Side-chain substitutions in a minibinder against an archaeal DUF371 protein

The target is an archaeal DUF371 domain-containing protein.

Target sequence: MELTITIHGKGHPNIKSTHKTTLEITKDDYLTPKGDCIIGIKADKSMADFSEEIREKIRSSDKIIVELIIGNLKETIMGKGHKDLILNHPTDIVIRKSNFICPRTLMINSDKSAKDLNREIVERLKKGEDLIFKIII

Starting binder sequence: NEKEEEEKFDEMMDDFTQKFEQSGNEKVFFKMSEEMRKFVKDNKKLRKKFEKRAKEMMERYKQSQ

Predicted starting complex, target first:
């Protein structure tokens, strides 16, 4: 059975989306130019809001799909869960191309990082448009 | 093995740097430094590497204030 978790966030003028190995959304309400992995702020949920059932589903998934939706544009990112994922960080959600696991990590072995996003999507995020971050497991 | 430990160190260090520099918050620096010190506790080479990079990071932060 497929489960979907939907998180709403916002763009910001300082979004660069240039980090080569990660992509992040955060509940934080600020972004400086140094946050080059962050593609959305003011997220309405964090991994602390996940139920334990959702966490176990993520950990056991060999394919996790994340859809980024900005108006009529959509980007699809694929990665994997892992049994050692912690999935409880209070503010940050990080997608990693590597297999590095820390409390901020949602999924590993991602096919895309912030650098890989369609630049049209990034330009709209830089204008402050709303973002939907949808996790499909 | 030693190569895998160094790779994990590099990624932890990158994560630390990004989080601290984005936050501009010294409390983040000290909290994440504690985590890094636990990781490198038994590895003198990585401990020295961490302390050098952490010092440089804080110096850059102070210059930007």
């Amino acid at each position: 059975m497929e489960l979907t978790i939907t998180i709403h966030g916002k763009g910001h003028p300082n979004i660069k989306s240039t980090h080569k190995t990660t992509l992040e959304i955060t509940k934080d309400d600020y972004l400086t130019p140094k946050g080059d992995c962050i593609i959305g702020i003011k997220a309405d949920k964090s991994m602390a809001d996940f139920s334990e059932e959702i966490r176990e589903k993520i950990r056991s998934s060999d394919k996790i799909i994340v859809e980024l939706i900005i108006g009529n544009l959509k980007e699809t990112i694929m990665g994997k869960g892992h049994k050692d994922l912690i999935l409880n960080h209070p503010t940050d959600i990080v997608i990693r191309k590597s297999n590095f696991i820390c409390p901020r990590t949602l999924m590993i072995n991602s096919d895309k990082s912030a650098k890989d996003l369609n630049r049209e999507i990034v330009e709209r995020l830089k204008k402050g448009e709303d973002l939907i971050f949808k996790i499909i497991i | 093995n030693e190569k895998e430990e160094e790779e994990k160190f590099d990624e932890m260090m990158d994560d630390f740097t990004q989080k601290f520099e984005q936050s501009g918050n010294e409390k983040v620096f000290f909290k994440m430094s504690e985590e890094m010190r636990k990781f490198v506790k038994d590895n003198k080479k990585l401990r020295k590497k961490f302390e050098k990079r952490a010092k440089e990071m804080m110096e850059r932060y102070k210059q930007s204030q």

All structures and binding effects described here come from computation, not measurement.

The first step puts leucine in place of the binder's Asp15, which forms salt bridges with target Arg96 and Arg104, and aspartate in place of Ser23, which grazes target Tyr30. The binder is expected to bind far less tightly. No reliable pose emerges; lost charge pairing is a plausible but unisolated cause.

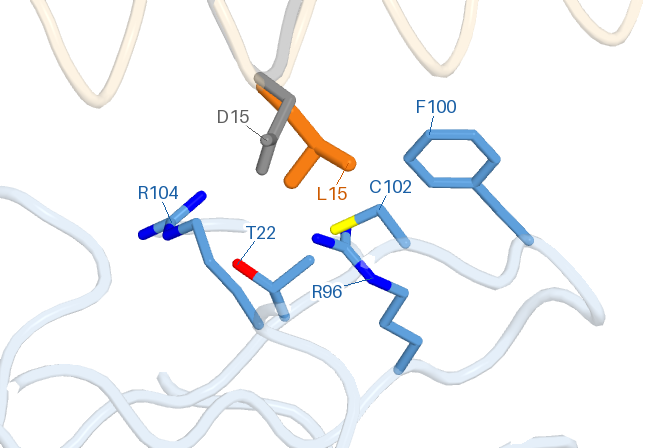
Leucine in place of Asp15, laid onto the earlier pose near target Arg96, Phe100 and Arg104, with the old side chain gray, the new orange and target residues blue. Dashes in these pictures mark polar contacts in a single prediction; the text follows the consensus of the predictions, so the two can differ.

The second step tries asparagine in place of Lys8, which rests against target Phe100. The variant is predicted to associate about as readily as the starting design, which is kept. Asn8 also rests on the ring, so lysine's charge seems dispensable.

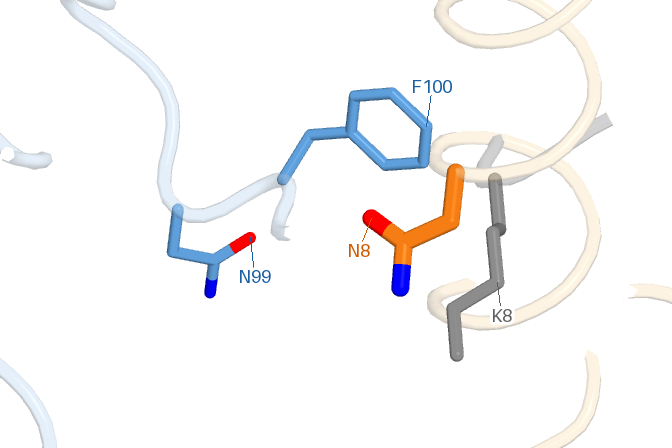
Asparagine in place of Lys8, with target Asn99 and Phe100.

That asparagine returns alongside isoleucine in place of Gln18, which hydrogen-bonds to target His19 and packs against Cys37. Modelling suggests a stronger interface, and both substitutions are carried forward. Asn8 now hydrogen-bonds to target Asn99, while Ile18 lightly touches His19 and the loop from Lys34 to Cys37. Since Asn8 alone changed little, the gain probably involves Ile18.

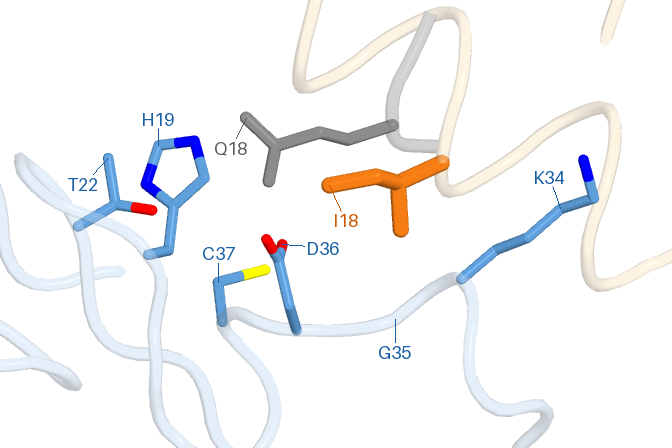
Isoleucine in place of Gln18, with target His19 and Lys34 to Cys37.

Next come glutamine in place of Asn8 and glutamate in place of Asp15, lengthening the residues that meet target Asn99 and the two arginines. The variant is thought to be far less able to bind than the best design so far. The hydrogen bond and salt bridges survive, so the contacts do not explain the loss.

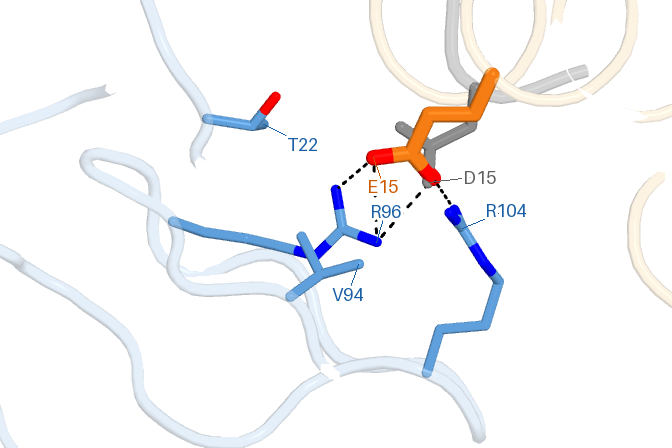
Glutamate in place of Asp15, with target Arg96 and Arg104.

Another step places threonine at the salt-bridging Asp15 and alanine at Ser23, beside target Tyr30. Much weaker binding is expected, and the pose is uncertain. Threonine, like leucine, offers the arginines no negative charge, although the alanine may contribute.

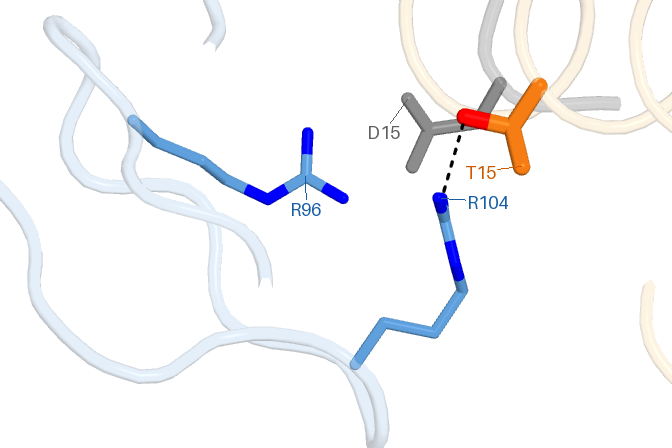
Threonine in place of Asp15, with target Arg96 and Arg104.

Asparagine in place of Asp14, which hydrogen-bonds to target His19, is paired with leucine in place of the lightly touching Ile18. The variant is predicted to associate far less readily. Asn14 loses the hydrogen bond and Leu18 only skims the target, so either the missing carboxylate or the altered branching could be responsible.

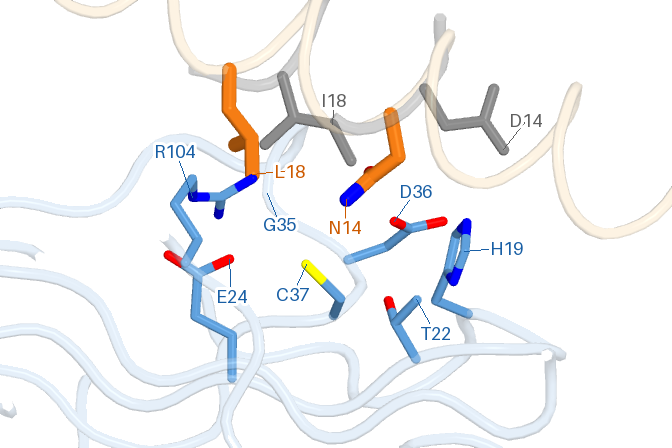
Leucine in place of Ile18 and asparagine in place of Asp14, with target His19, Gly35 and Cys37.

The binder's Lys19 forms salt bridges with target Glu24, Asp28 and Asp92, and its Glu35 packs against target Pro103. With arginine and glutamine in their respective places, the modelled interface weakens. Gln35 makes no lasting contact, and Arg19 loses the salt bridges while staying near the like-charged target Arg104. Arginine's broader tip may fit this acidic site poorly.

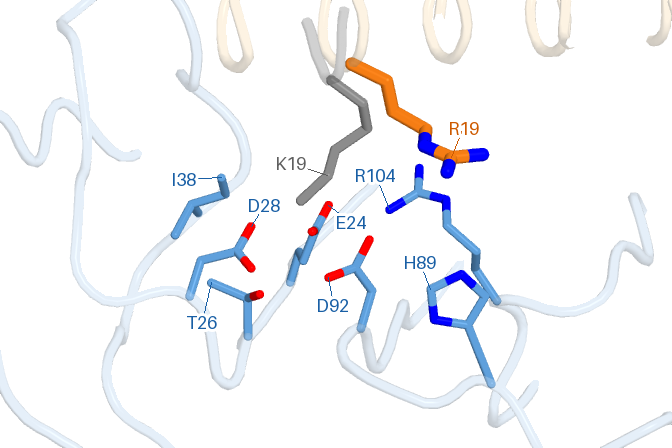
Arginine in place of Lys19, with target Glu24, Asp28, Asp92 and Arg104.

Serine then replaces Glu11, which pairs with target Arg96 and hydrogen-bonds to Thr21 and Ser98, while leucine replaces Met12, which lies against target Phe100. The binder is thought to become far less able to bind. Both new residues touch Phe100, but serine, probably too short, makes none of glutamate's polar contacts. Leucine's share of the loss is unknown.

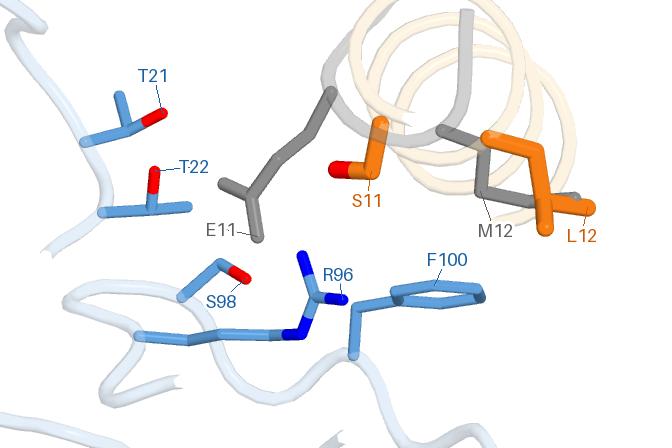
Serine in place of Glu11 and leucine in place of Met12, with target Arg96, Ser98 and Phe100.

The next variant has lysine in place of Glu4, which hydrogen-bonds to target Asn99, and glutamine in place of Ser23, near target Tyr30. It is expected to bind far less tightly. Lys4 touches Asn99 without the bond, and Gln23 packs against Tyr30 while the neighbouring Gln22 loses its hold on target Thr32. The larger residue may disturb its neighbour.

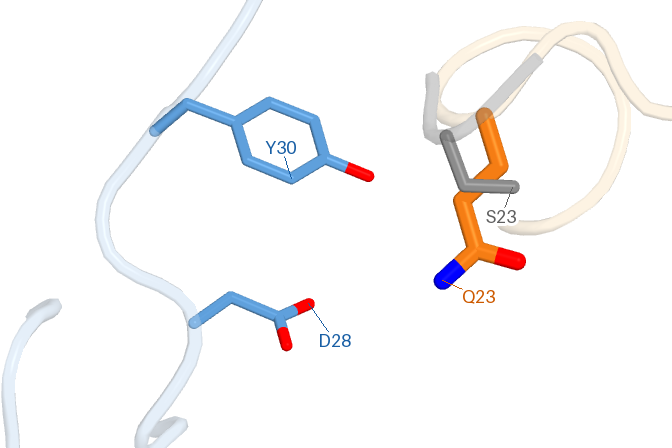
Glutamine in place of Ser23, with target Asp28 and Tyr30.

Isoleucine in place of Asn8, which contacts target Asn99 and Phe100, is tested alone. The variant is predicted to associate less readily. Ile8 keeps the ring contact but has no side-chain group for hydrogen bonding, suggesting that a branched hydrocarbon suits this partly polar spot poorly.

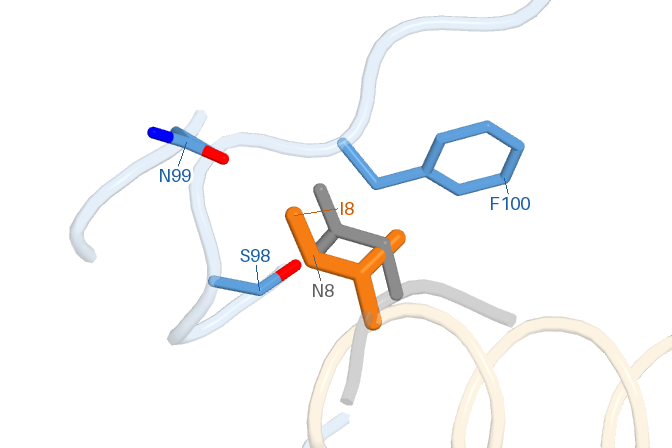
Isoleucine in place of Asn8, with target Ser98, Asn99 and Phe100.

Histidine in place of Gln22, which hydrogen-bonds to target Thr32, comes with aspartate in place of Glu35, beside target Pro103. Modelling indicates a weaker interface. His22 keeps the hydrogen bonds and touches more of the loop, whereas Asp35 loses Pro103. Either histidine's bulk or aspartate's shorter reach might be the cause.

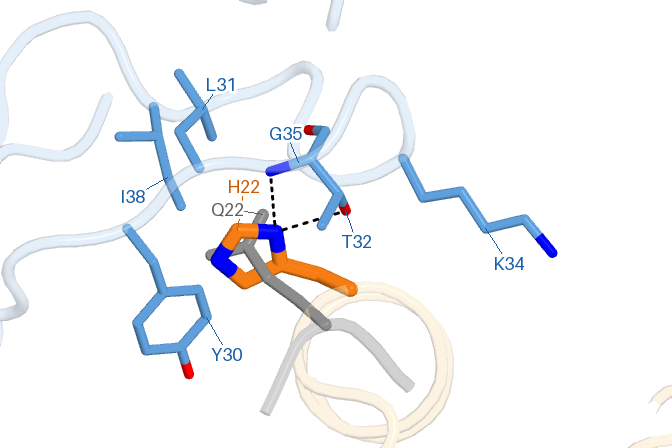
Histidine in place of Gln22, with target Tyr30, Leu31, Thr32 and Ile38.

Arginine is then tried in place of Met12, against target Phe100. It is thought to leave the binder less able to bind. Arg12 still meets the ring, but Glu4 and Asn8 lose their hydrogen bonds to target Asn99. A bulky, charged group may be awkward in this hydrophobic contact.

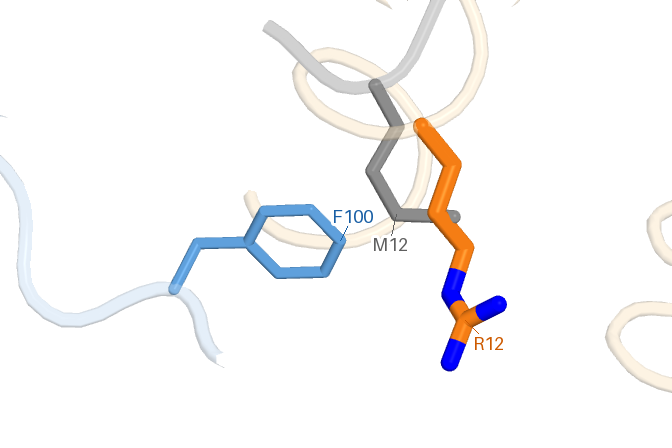
Arginine in place of Met12, with target Phe100.

Threonine in place of Asp14 and leucine in place of Gln22 change the hydrogen-bonding partners of target His19 and Thr32. The binder is expected to bind far less tightly, and no dependable pose is found. Leucine's side chain cannot hydrogen-bond and threonine lacks aspartate's charge, so both polar anchors may be compromised.

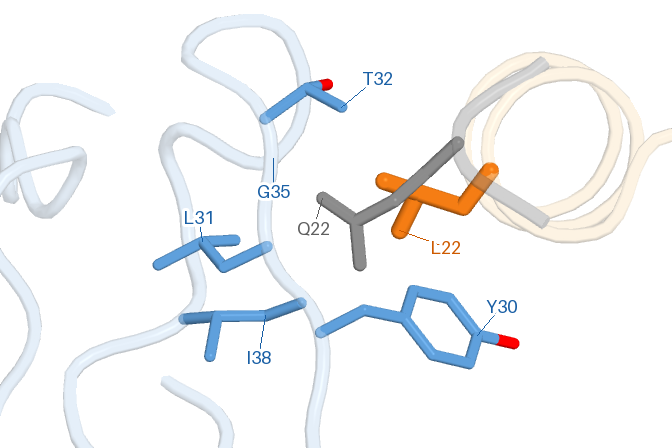
Leucine in place of Gln22, with target Tyr30, Leu31 and Thr32.

Glutamate in place of the arginine-paired Asp15 recurs, now with tyrosine in place of Phe39, which packs against target Phe100 from the second helix. The variant is predicted to associate less readily. Salt bridges and packing both persist, leaving the loss unexplained. Both variants with Glu15 fare worse, hinting that length matters as well as charge.

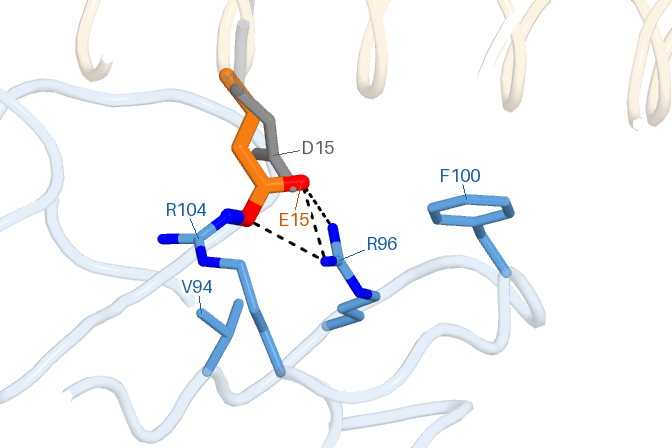
Glutamate in place of Asp15, with target Arg96, Phe100 and Arg104.

Asparagine in place of Gln22 shortens the amide that contacts target Tyr30, Leu31 and Thr32. The modelled interface strengthens, and this becomes the best design so far. Asn22 keeps hydrogen bonds to Thr32, including its backbone, and packs against target Lys34 and Gly35, perhaps because a shorter amide sits more snugly in the loop. The bonds to target Asn99 disappear, so they seem inessential.

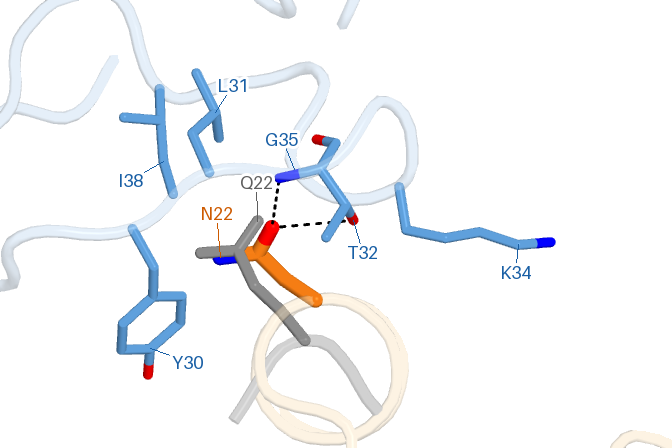
Asparagine in place of Gln22, with target Tyr30, Thr32, Lys34 and Gly35.

Lysine is next put in place of Thr17, which has no persistent target contact. The binder is thought to be about as able to bind, and threonine is retained. Lys17 also stays clear of the target, which probably explains the tolerance.

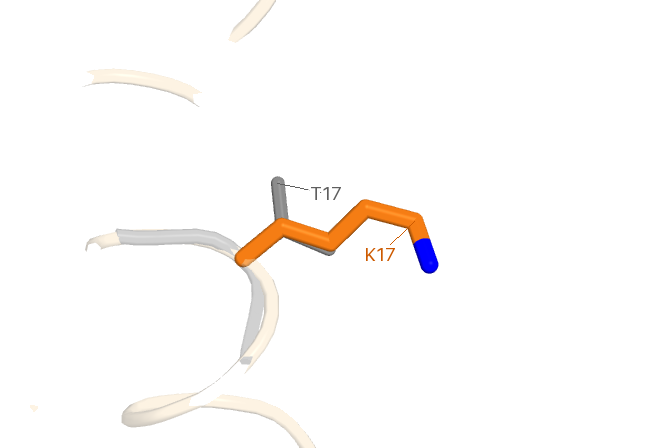
Lysine in place of Thr17, with no target residue close enough to draw.

Glutamine in place of Glu11 neutralizes a residue that contacts target Arg96, Ser98 and Phe100. The binder is expected to bind about as tightly, and glutamate stays. Gln11 keeps only the Phe100 packing, so the salt bridge appears dispensable, and the earlier loss with serine may instead reflect its small size or the accompanying Leu12.

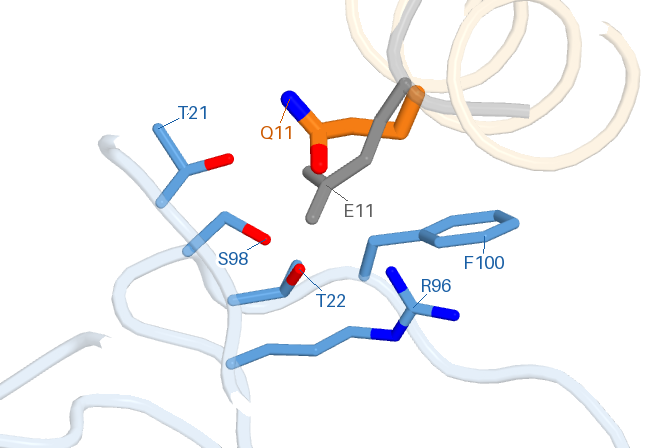
Glutamine in place of Glu11, with target Arg96, Ser98 and Phe100.

Glycine in place of Met36, which has no stable target contact, is combined with leucine in place of Phe39, which by now only brushes target Phe100. The variant is predicted to associate more readily, and both substitutions are kept. Leu39 packs against target Phe100 and Cys102, while Gly36 makes no steady contact. Leucine may fit this patch better, though an indirect effect of glycine cannot be excluded.

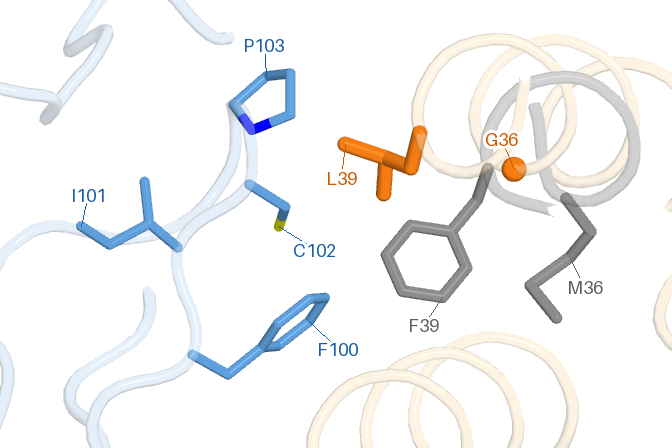
Leucine in place of Phe39 and glycine in place of Met36, with target Phe100 to Pro103.

This design, carrying Asn8, Ile18, Asn22, Gly36 and Leu39, is the best overall. It is predicted to bind far better than the starting design, with a confidently modelled interface.

Final binder sequence: NEKEEEENFDEMMDDFTIKFENSGNEKVFFKMSEEGRKLVKDNKKLRKKFEKRAKEMMERYKQSQ

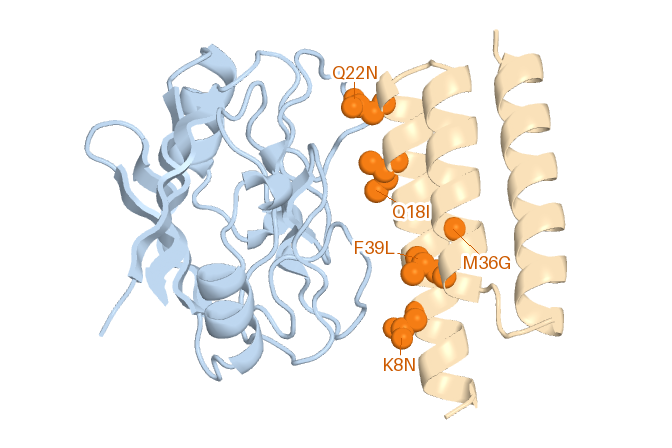
The final complex, with the target pale blue, the binder pale orange and the substituted side chains as orange spheres.

The predictions favor a binder whose first helix carries most of the interface. They favor aspartate at position 15 for target Arg96 and Arg104, lysine at 19 for target Glu24, Asp28 and Asp92, and a short amide at 22 for the target's Thr32 loop. Aspartate at 14 and isoleucine at 18 suit target His19, while asparagine at 8, methionine at 12 and leucine at 39 suit target Phe100. Position 11 accepts glutamate or glutamine, and position 17 tolerates lysine. The predictions disfavor isoleucine at 8 and arginine at 12. On the weaker evidence of paired substitutions, they also disfavor neutralizing or lengthening Asp15, arginine at 19, histidine or leucine at 22, and replacing Asp14 or Ser23.